The starting design is a 64-residue minibinder that lays two helices against ribonuclease Z from Lutibacter sp. Structures and binding outcomes here are all computed, not measured.

Target sequence: MKITKTDNYLLIKPNGGSITEFVEKLIKEEKLIKENNLILDISEKFNTDFLNLNVFLPLNKQHKQNGTSFVIIFNNAFEEDLLDELDIVPTLTEAIDIIEMDNISRDLGF

Starting design: MRRRRRRIRRRLARILERAEEKAERGELNKEVLMKLKKLVKRSRDIDPELRRKLKDFLKENLLR

Backbone model:
Amino acid sequence: MKITKTDNYLLIKPNGGSITEFVEKLIKEEKLIKENNLILDISEKFNTDFLNLNVFLPLNKQHKQNGTSFVIIFNNAFEEDLLDELDIVPTLTEAIDIIEMDNISRDLGF
Amino acid sequence: MRRRRRRIRRRLARILERAEEKAERGELNKEVLMKLKKLVKRSRDIDPELRRKLKDFLKENLLR
């Protein structure tokens, strides 16, 4: 997987394999990932006849508990495939906006 | 996409509500106001009525 570090988030892109294999790699890097705001760009790398976004729920919960943001870029989804628990957006610009809103919310005591 | 926009709108509305409460008590940090100003300026997807409310709030609480 390719990791791009910015001042405000890590941008992570899978470089091959299945969505399950990608999640397993993320979990193994837990310390690095949990300490940072995270944007996952999965929009172009998965052939997903049966996309199961539920695999991301444990990692999302860990970020919530740690006070960091977890956002997924996925631009191929029908709306019925989206989970309410996850922040899923079609573009990087929208993902950055989510992180900035979360930063402001935390500053306000949410 | 309609569901996502609604969730974002609700999140921003809650931010504004909380920021208004803090401002009334004199507890709103100027750094938070600057972050909010930057977000409003940068984001293209804010609901027009909410954008207007946010701009009015920022004008009232920052120098013009």
């Amino acid at each position: 997987m390719k990791i791009t570090k910015t001042d405000n988030y890590l941008l992570i892109k899978p470089n091959g394999g299945s969505i399950t294999e990608f999640v397993e790699k993320l979990i193994k890097e837990e310390k690095l990932i949990k300490e940072n705001n995270l944007i996952l760009d999965i929009s172009e790398k998965f052939n997903t006849d049966f996309l199961n976004l539920n695999v991301f729920l444990p990692l999302n919960k860990q970020h919530k508990q740690n006070g960091t943001s977890f956002v997924i870029i996925f631009n191929n989804a029908f709306e019925e495939d989206l989970l309410d628990e996850l922040d899923i957006v079609p573009t990087l610009t929208e993902a950055i906006d989510i992180i900035e809103m979360d930063n402001i919310s935390r500053d306000l005591g949410f | 996409m309609r569901r996502r926009r609604r969730r974002i709108r609700r999140r921003l509305a809650r931010i504004l509500e909380r920021a208004e409460e803090k401002a009334e008590r004199g507890e709103l940090n100027k750094e938070v106001l600057m972050k909010l100003k930057k977000l409003v300026k940068r984001s293209r997807d804010i609901d027009p009525e909410l954008r207007r409310k946010l701009k009015d709030f920022l004008k009232e609480n920052l120098l013009r």

The target offers an acidic helix with exposed hydrophobic side chains, plus neighboring loops. On the binder's first helix, Arg3, Arg4, Arg7 and Arg11 pair with carboxylates, while Ile8, Leu12 and Ile15 cover the target's Met101. The second helix sets Lys35, Leu36 and Leu39 against the target's Ile104.

Every contact residue numbered 79 or above belongs to the target, and all lower numbers refer to the binder. Each trial edits the template, meaning the best design so far, which is initially the starting design.

Problem: Imagine the template with R14V+R42I+S43Q. How would its affinity compare?

Solution: Predicted affinity is much lower. Arg42, on the second helix, loses its salt bridge to the target's Asp97, and Gln43 only grazes that residue where Ser43 made a hydrogen bond. Val14 gives up a faint touch on Phe110. Leaving Asp97 without these polar partners is a plausible cost.

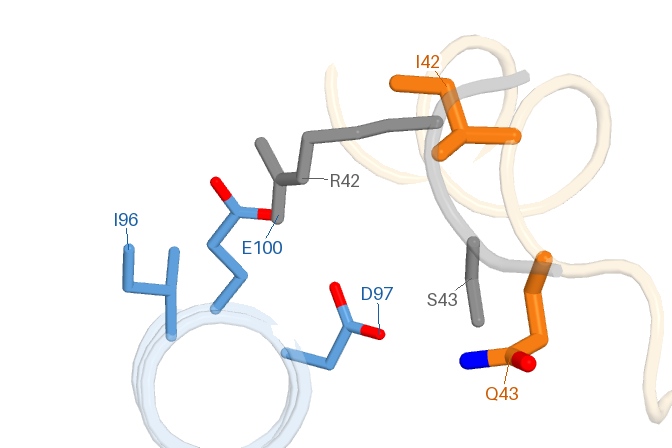
R42I+S43Q near Asp97 and Glu100, with old side chains gray, new ones orange and target residues blue. Dashes in these pictures mark polar contacts in a single prediction; the text follows the consensus of the predictions, so the two can differ.

Problem: Would R11L+L12F+V32E help or hurt the interaction?

Solution: It is predicted to hurt badly. The variant cannot be placed reliably, so its contacts are unknown. Leucine cannot reproduce Arg11's salt bridges to Asp87 and Asp102, phenylalanine adds bulk by Met101, and Glu32 puts negative charge where valine met Asp107 and Leu108. Any of these could matter.

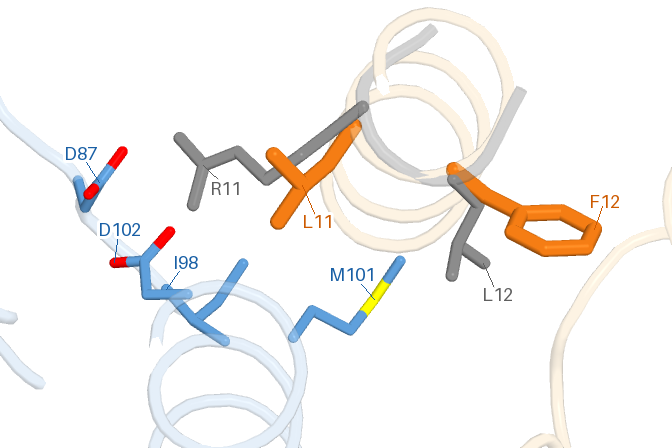
R11L+L12F with the target's Asp87, Met101 and Asp102.

Problem: Does I8V+L28V+R42E give the target a stronger partner?

Solution: No, a far weaker one is predicted. The shorter Val8 keeps Met101 but loses Ile98, and Val28, in a loop, no longer brushes Leu108. Glu42 trades the Asp97 salt bridge for a negative charge near Glu100, which probably adds repulsion to the thinner packing.

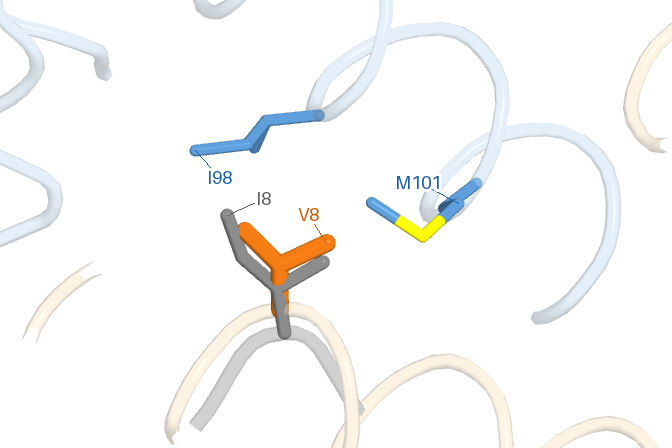
I8V beside the target's Ile98 and Met101.

Problem: How would affinity compare with R7L+K22M+S43D?

Solution: Computed affinity is lower. Arg7 donated hydrogen bonds to the backbone of Asp84 and Leu86 and paired with Asp87. Leucine has no side-chain donor and only skims Asp87. Asp43 drops the hydrogen bond to Asp97, while Met22 preserves the contact with Leu108. The lost polar bonds seem to outweigh new contacts from Ile15 to Ile104 and Arg42 to Glu100.

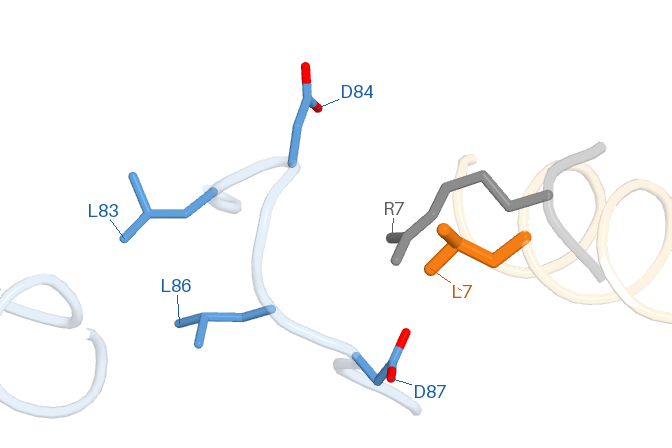
R7L at the target loop containing Asp84, Leu86 and Asp87.

Problem: Would A19D+L36Q+R42M help or hurt?

Solution: It is expected to hurt severely, and no dependable binding arrangement emerges. Ala19 lay against Leu108 and Leu36 against Ile104, so polar replacements may be costly to bury there. Methionine also lacks the charge that Arg42 offered Asp97.

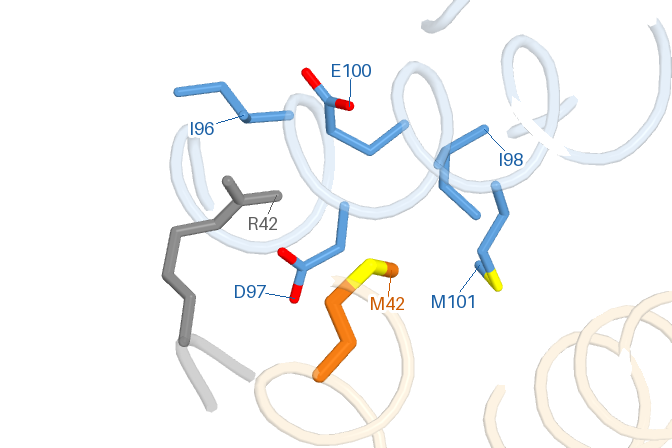
R42M near the target's Asp97 and Glu100, with the variant overlaid on the template's pose.

Problem: Does R2E+R4M+R7H make a stronger partner?

Solution: No, a weaker one in the prediction. Met4 keeps Val89 and Pro90 and adds Ile88, but forfeits the salt bridge to Glu94. His7 rests against Leu83, giving up arginine's bonds to the target loop. Position 2 stays out of contact. Although Arg3 gains contacts, including a salt bridge to Asp81, they apparently cannot replace those lost.

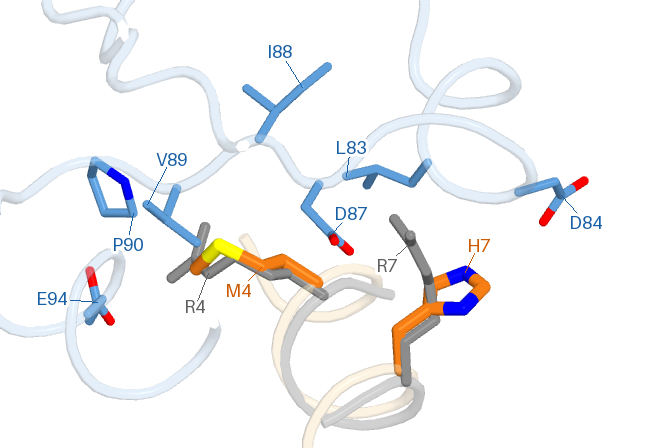
R4M+R7H with the target's Leu83, Asp87, Val89, Pro90 and Glu94.

Problem: Imagine the template with I8V+R18Y+K35M. What happens to affinity?

Solution: It falls sharply in the prediction. Tyr18 still lies against Leu108 and Phe110 but lacks arginine's hydrogen bond to the Leu108 backbone. Met35 holds neither Ile104 nor Asp107, and Val8 makes only glancing contacts. The binder also shifts, moving Ile15 from Met101 to Leu108 and pulling Ala19 and Lys22 off Leu108, so the damage may be spread across the interface.

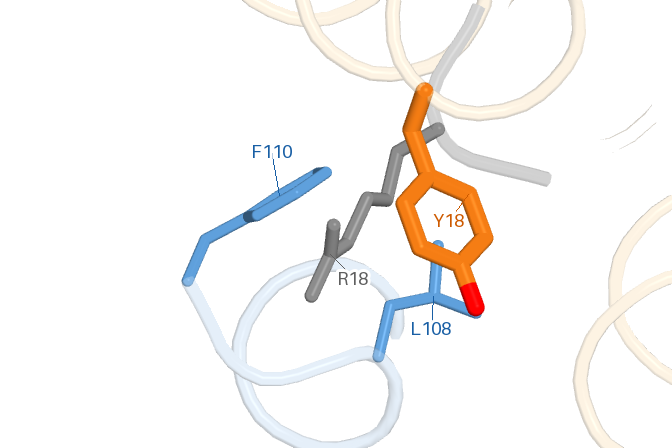
R18Y beside the target's Leu108 and Phe110.

Problem: Would R2K+R11H+K35I help or hurt the interaction?

Solution: The modelled interaction suffers greatly, and the binder's placement is too uncertain to read contacts from. Histidine is shorter than Arg11 and mostly neutral, making it an unlikely bridge between Asp87 and Asp102. Isoleucine cannot replace Lys35's pairing with Asp107. Both are likelier causes than the conservative edit at position 2, which had no lasting contact.

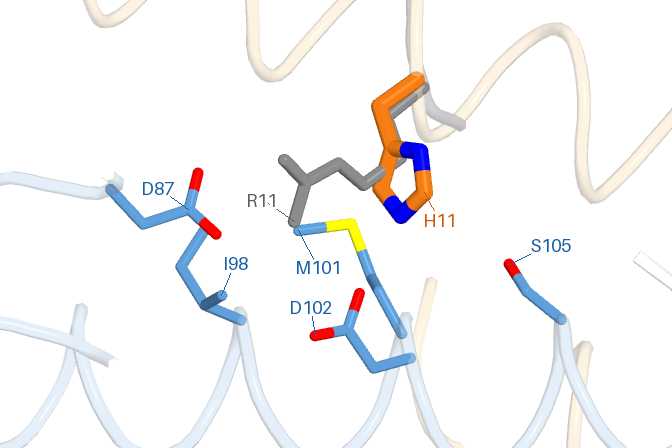
R11H near the target's Asp87 and Asp102, with the variant overlaid on the template's pose.

Problem: Does R7K+I8M+R14Y give the target a stronger partner?

Solution: No, a roughly equivalent one is predicted, and the template stays. Lys7 keeps the backbone hydrogen bonds to Asp84 and Leu86, though not the Asp87 salt bridge. Met8 spans Ile98 and Met101 as isoleucine did, and Tyr14 remains marginal at Phe110. Arg18 slips off Leu108, but preserving the main chemistry at positions 7 and 8 seems to be enough.

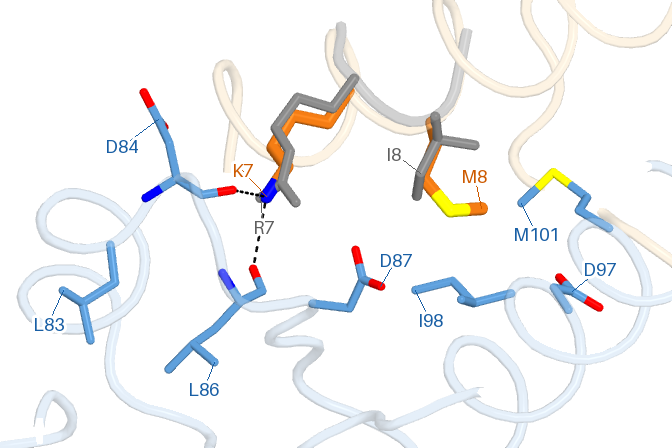
R7K+I8M with the target's Asp84, Leu86, Ile98 and Met101.

Problem: How would affinity compare with R2H+R7K+D45S?

Solution: Predicted affinity is higher, and this variant becomes the template. Asp45, in the loop after the second helix, held a negative charge near the target's Glu94. Serine removes that charge and hydrogen bonds to Asp97. Lys7 again holds the loop backbone without the Asp87 salt bridge, and His2 makes no lasting contact. Relief of repulsion is the most natural explanation, although D45S is not tested alone.

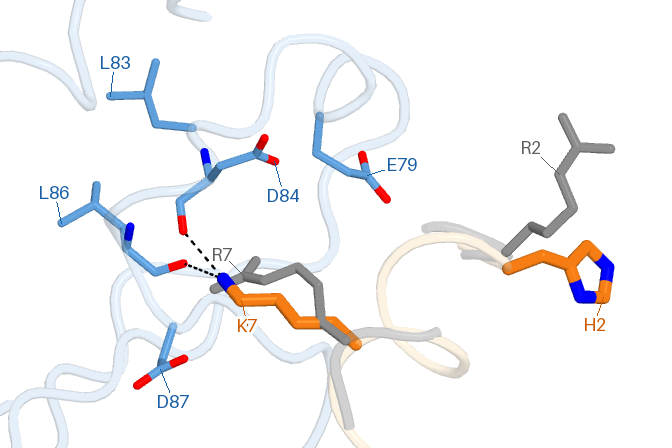
R7K+R2H with the target's Glu79, Asp84, Leu86 and Asp87.

Problem: Would R14Y+L39N+S45H help or hurt?

Solution: It is predicted to hurt considerably. Leu39 lay across Asp97, Met101 and Ile104, whereas the polar Asn39 reaches only Ile104. His45 loses serine's hydrogen bond, and Ile8 loses Ile98. Tyr14 settles against Phe110 and Arg3 gains contacts, but these peripheral additions probably cannot make up for a loosened hydrophobic center.

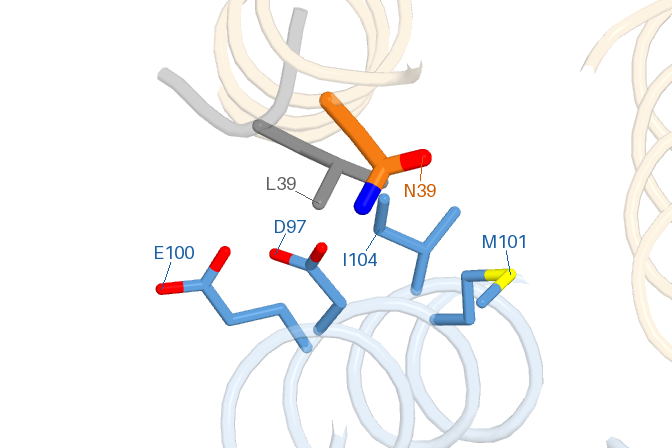
L39N facing the target's Asp97, Met101 and Ile104.

Problem: Does R3Q+K22R+R42A make a stronger partner?

Solution: No, the computed partner is weaker. Gln3 loses the salt bridge to Asp84, while Arg22 adds a hydrogen bond to the Leu108 backbone. Arg42 only brushes Glu100 in this template, so alanine removes little direct contact, though Leu39 also loses Asp97 and Val32 loses Asp107. Shedding positive charge opposite such an acidic surface may contribute.

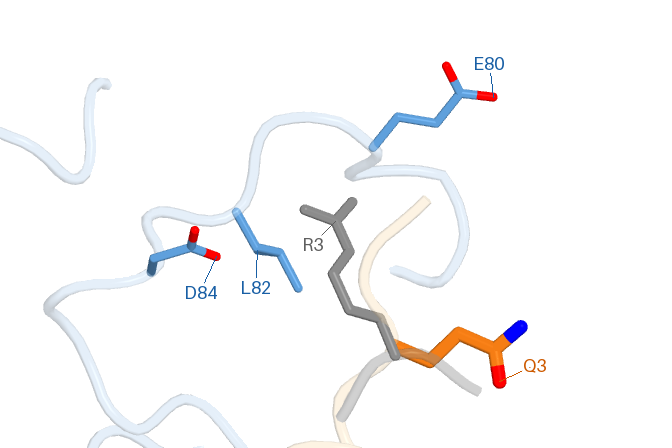
R3Q near the target's Glu80, Leu82 and Asp84.

Problem: Imagine the template with I8R+R42I+S43I. How would its affinity compare?

Solution: Expected affinity is far lower. Arg8 forms salt bridges with Glu94 and Asp97 but abandons Ile98 and Met101. Ile42 leans on Asp97 without pairing with its charge, and Ile43 loses the hydrogen bond to it. Even on an acidic target, new salt bridges seem a poor exchange for this hydrophobic cover and hydrogen bond.

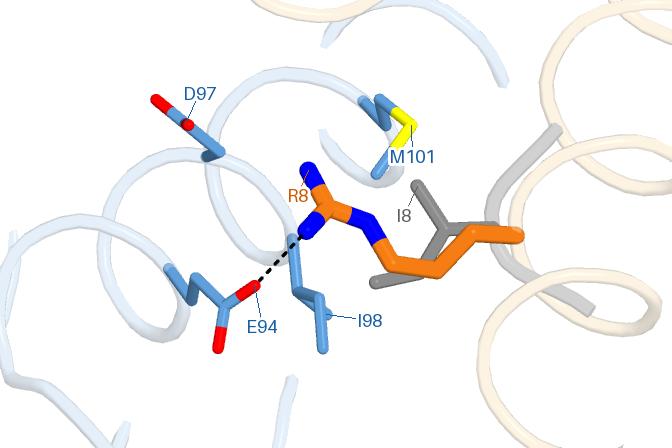
I8R among the target's Glu94, Asp97, Ile98 and Met101.

Problem: Would L12I+R14K+K35L help or hurt the interaction?

Solution: It hurts substantially in the prediction. Ile12 still meets Met101, and Lys14 stays marginal. Leu35 retains Ile104 but cannot pair with Asp107. Lys38 finds Glu100, yet Arg18 and Ala19 lose their packing against Leu108, and Val32 leaves Asp107. Lysine may suit position 35 because it offers both a carbon chain and a charged tip.

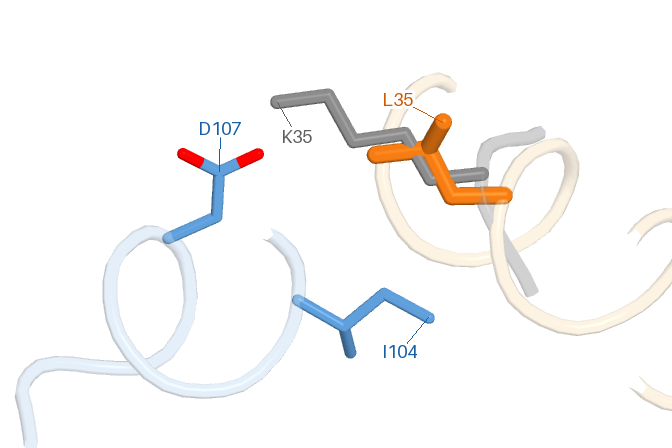
K35L beside the target's Ile104 and Asp107.

Problem: Does I15V+R18M+K35Y give the target a stronger partner?

Solution: No, a much weaker one is predicted, with no trustworthy placement. Valine shortens the side chain that reached Met101, methionine removes the charge beside Leu108 and Phe110, and tyrosine cannot form the Asp107 salt bridge. Their separate effects are unknown.

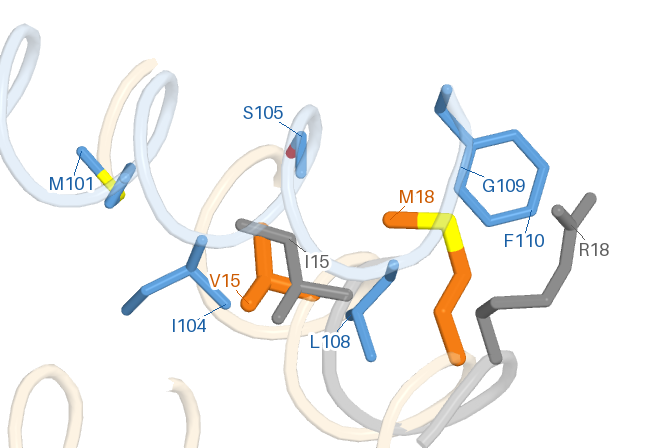
I15V+R18M near the target's Met101, Leu108 and Phe110, with the variant overlaid on the template's pose.

Problem: How would affinity compare with R11Q+R14P+K22R?

Solution: Modelled affinity drops steeply. Gln11 keeps Met101 but loses the salt bridges to Asp87 and Asp102. Pro14 contacts Phe110, though proline within a helix tends to distort it, which could explain why Arg3 loses Asp84 and Arg4 loses Pro90. Arg22's new hydrogen bonds to the backbone of Asp107 and Leu108 do not rescue the variant.

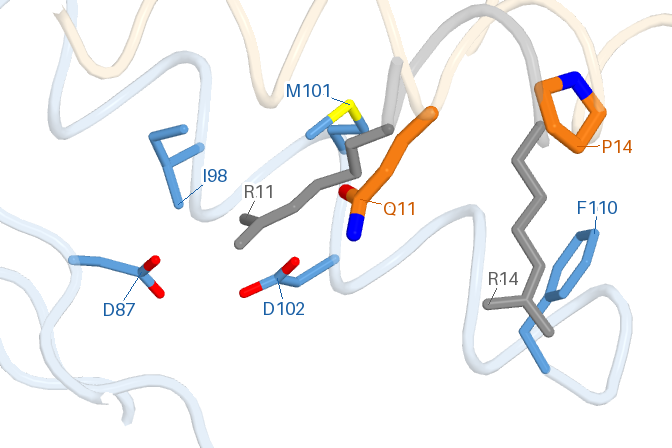
R11Q+R14P with the target's Asp87, Met101, Asp102 and Phe110.

Problem: Would M1S+K55R+L62I help or hurt?

Solution: It is predicted to help, and the edits carry forward. Ser1 only grazes Glu79, as methionine did, and positions 55 and 62, on the third helix, have no lasting contact with the target before or after. The contacts do not explain the gain.

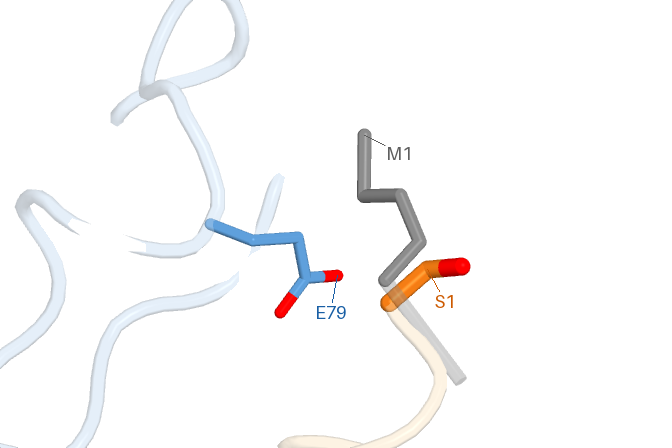
M1S near the target's Glu79.

The best design overall carries M1S+R2H+R7K+D45S+K55R+L62I. It is predicted to bind better than the start, with a confidently modelled interface. In that model Arg3 bonds to the Glu79 backbone and Arg42 pairs with Asp97, while Ser45's hydrogen bond is no longer evident.

Final design: SHRRRRKIRRRLARILERAEEKAERGELNKEVLMKLKKLVKRSRSIDPELRRKLRDFLKENILR

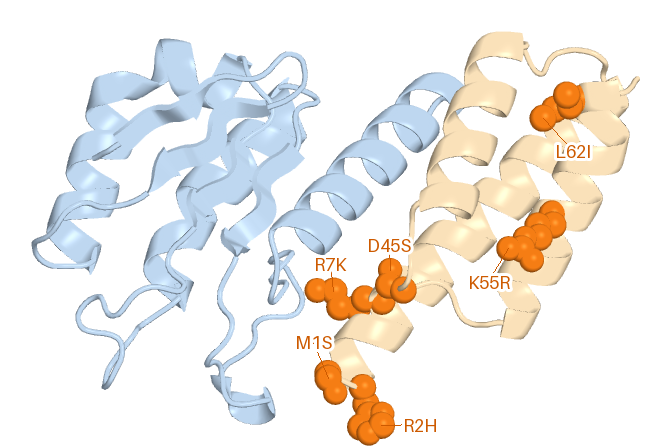
The final complex, with the target pale blue, the binder pale orange and side chains that differ from the start as orange spheres.

Because the edits came in groups, advice on single positions is inference. The predictions favor a hydrophobic center, with binder Ile8, Leu12, Ile15, Ala19, Val32, Leu36 and Leu39 covering the target's Ile98, Met101, Ile104 and Leu108. Methionine appears tolerable at position 8, but variants with smaller, polar or charged side chains in this center fare poorly.

Around it, they favor long, positive side chains: Arg4 for Glu94, Arg11 for Asp87 and Asp102, Lys35 for Asp107 and Arg42 near Asp97. The target's backbone appears to want hydrogen bond donors too, with lysine or arginine at position 7 for Asp84 and Leu86, and Arg18 for Leu108. Small, neutral serines suit positions 43 and 45. The predictions argue against negative charge facing the acidic helix, proline within the first helix, and trading established polar bonds for extra hydrophobic contact at the edges.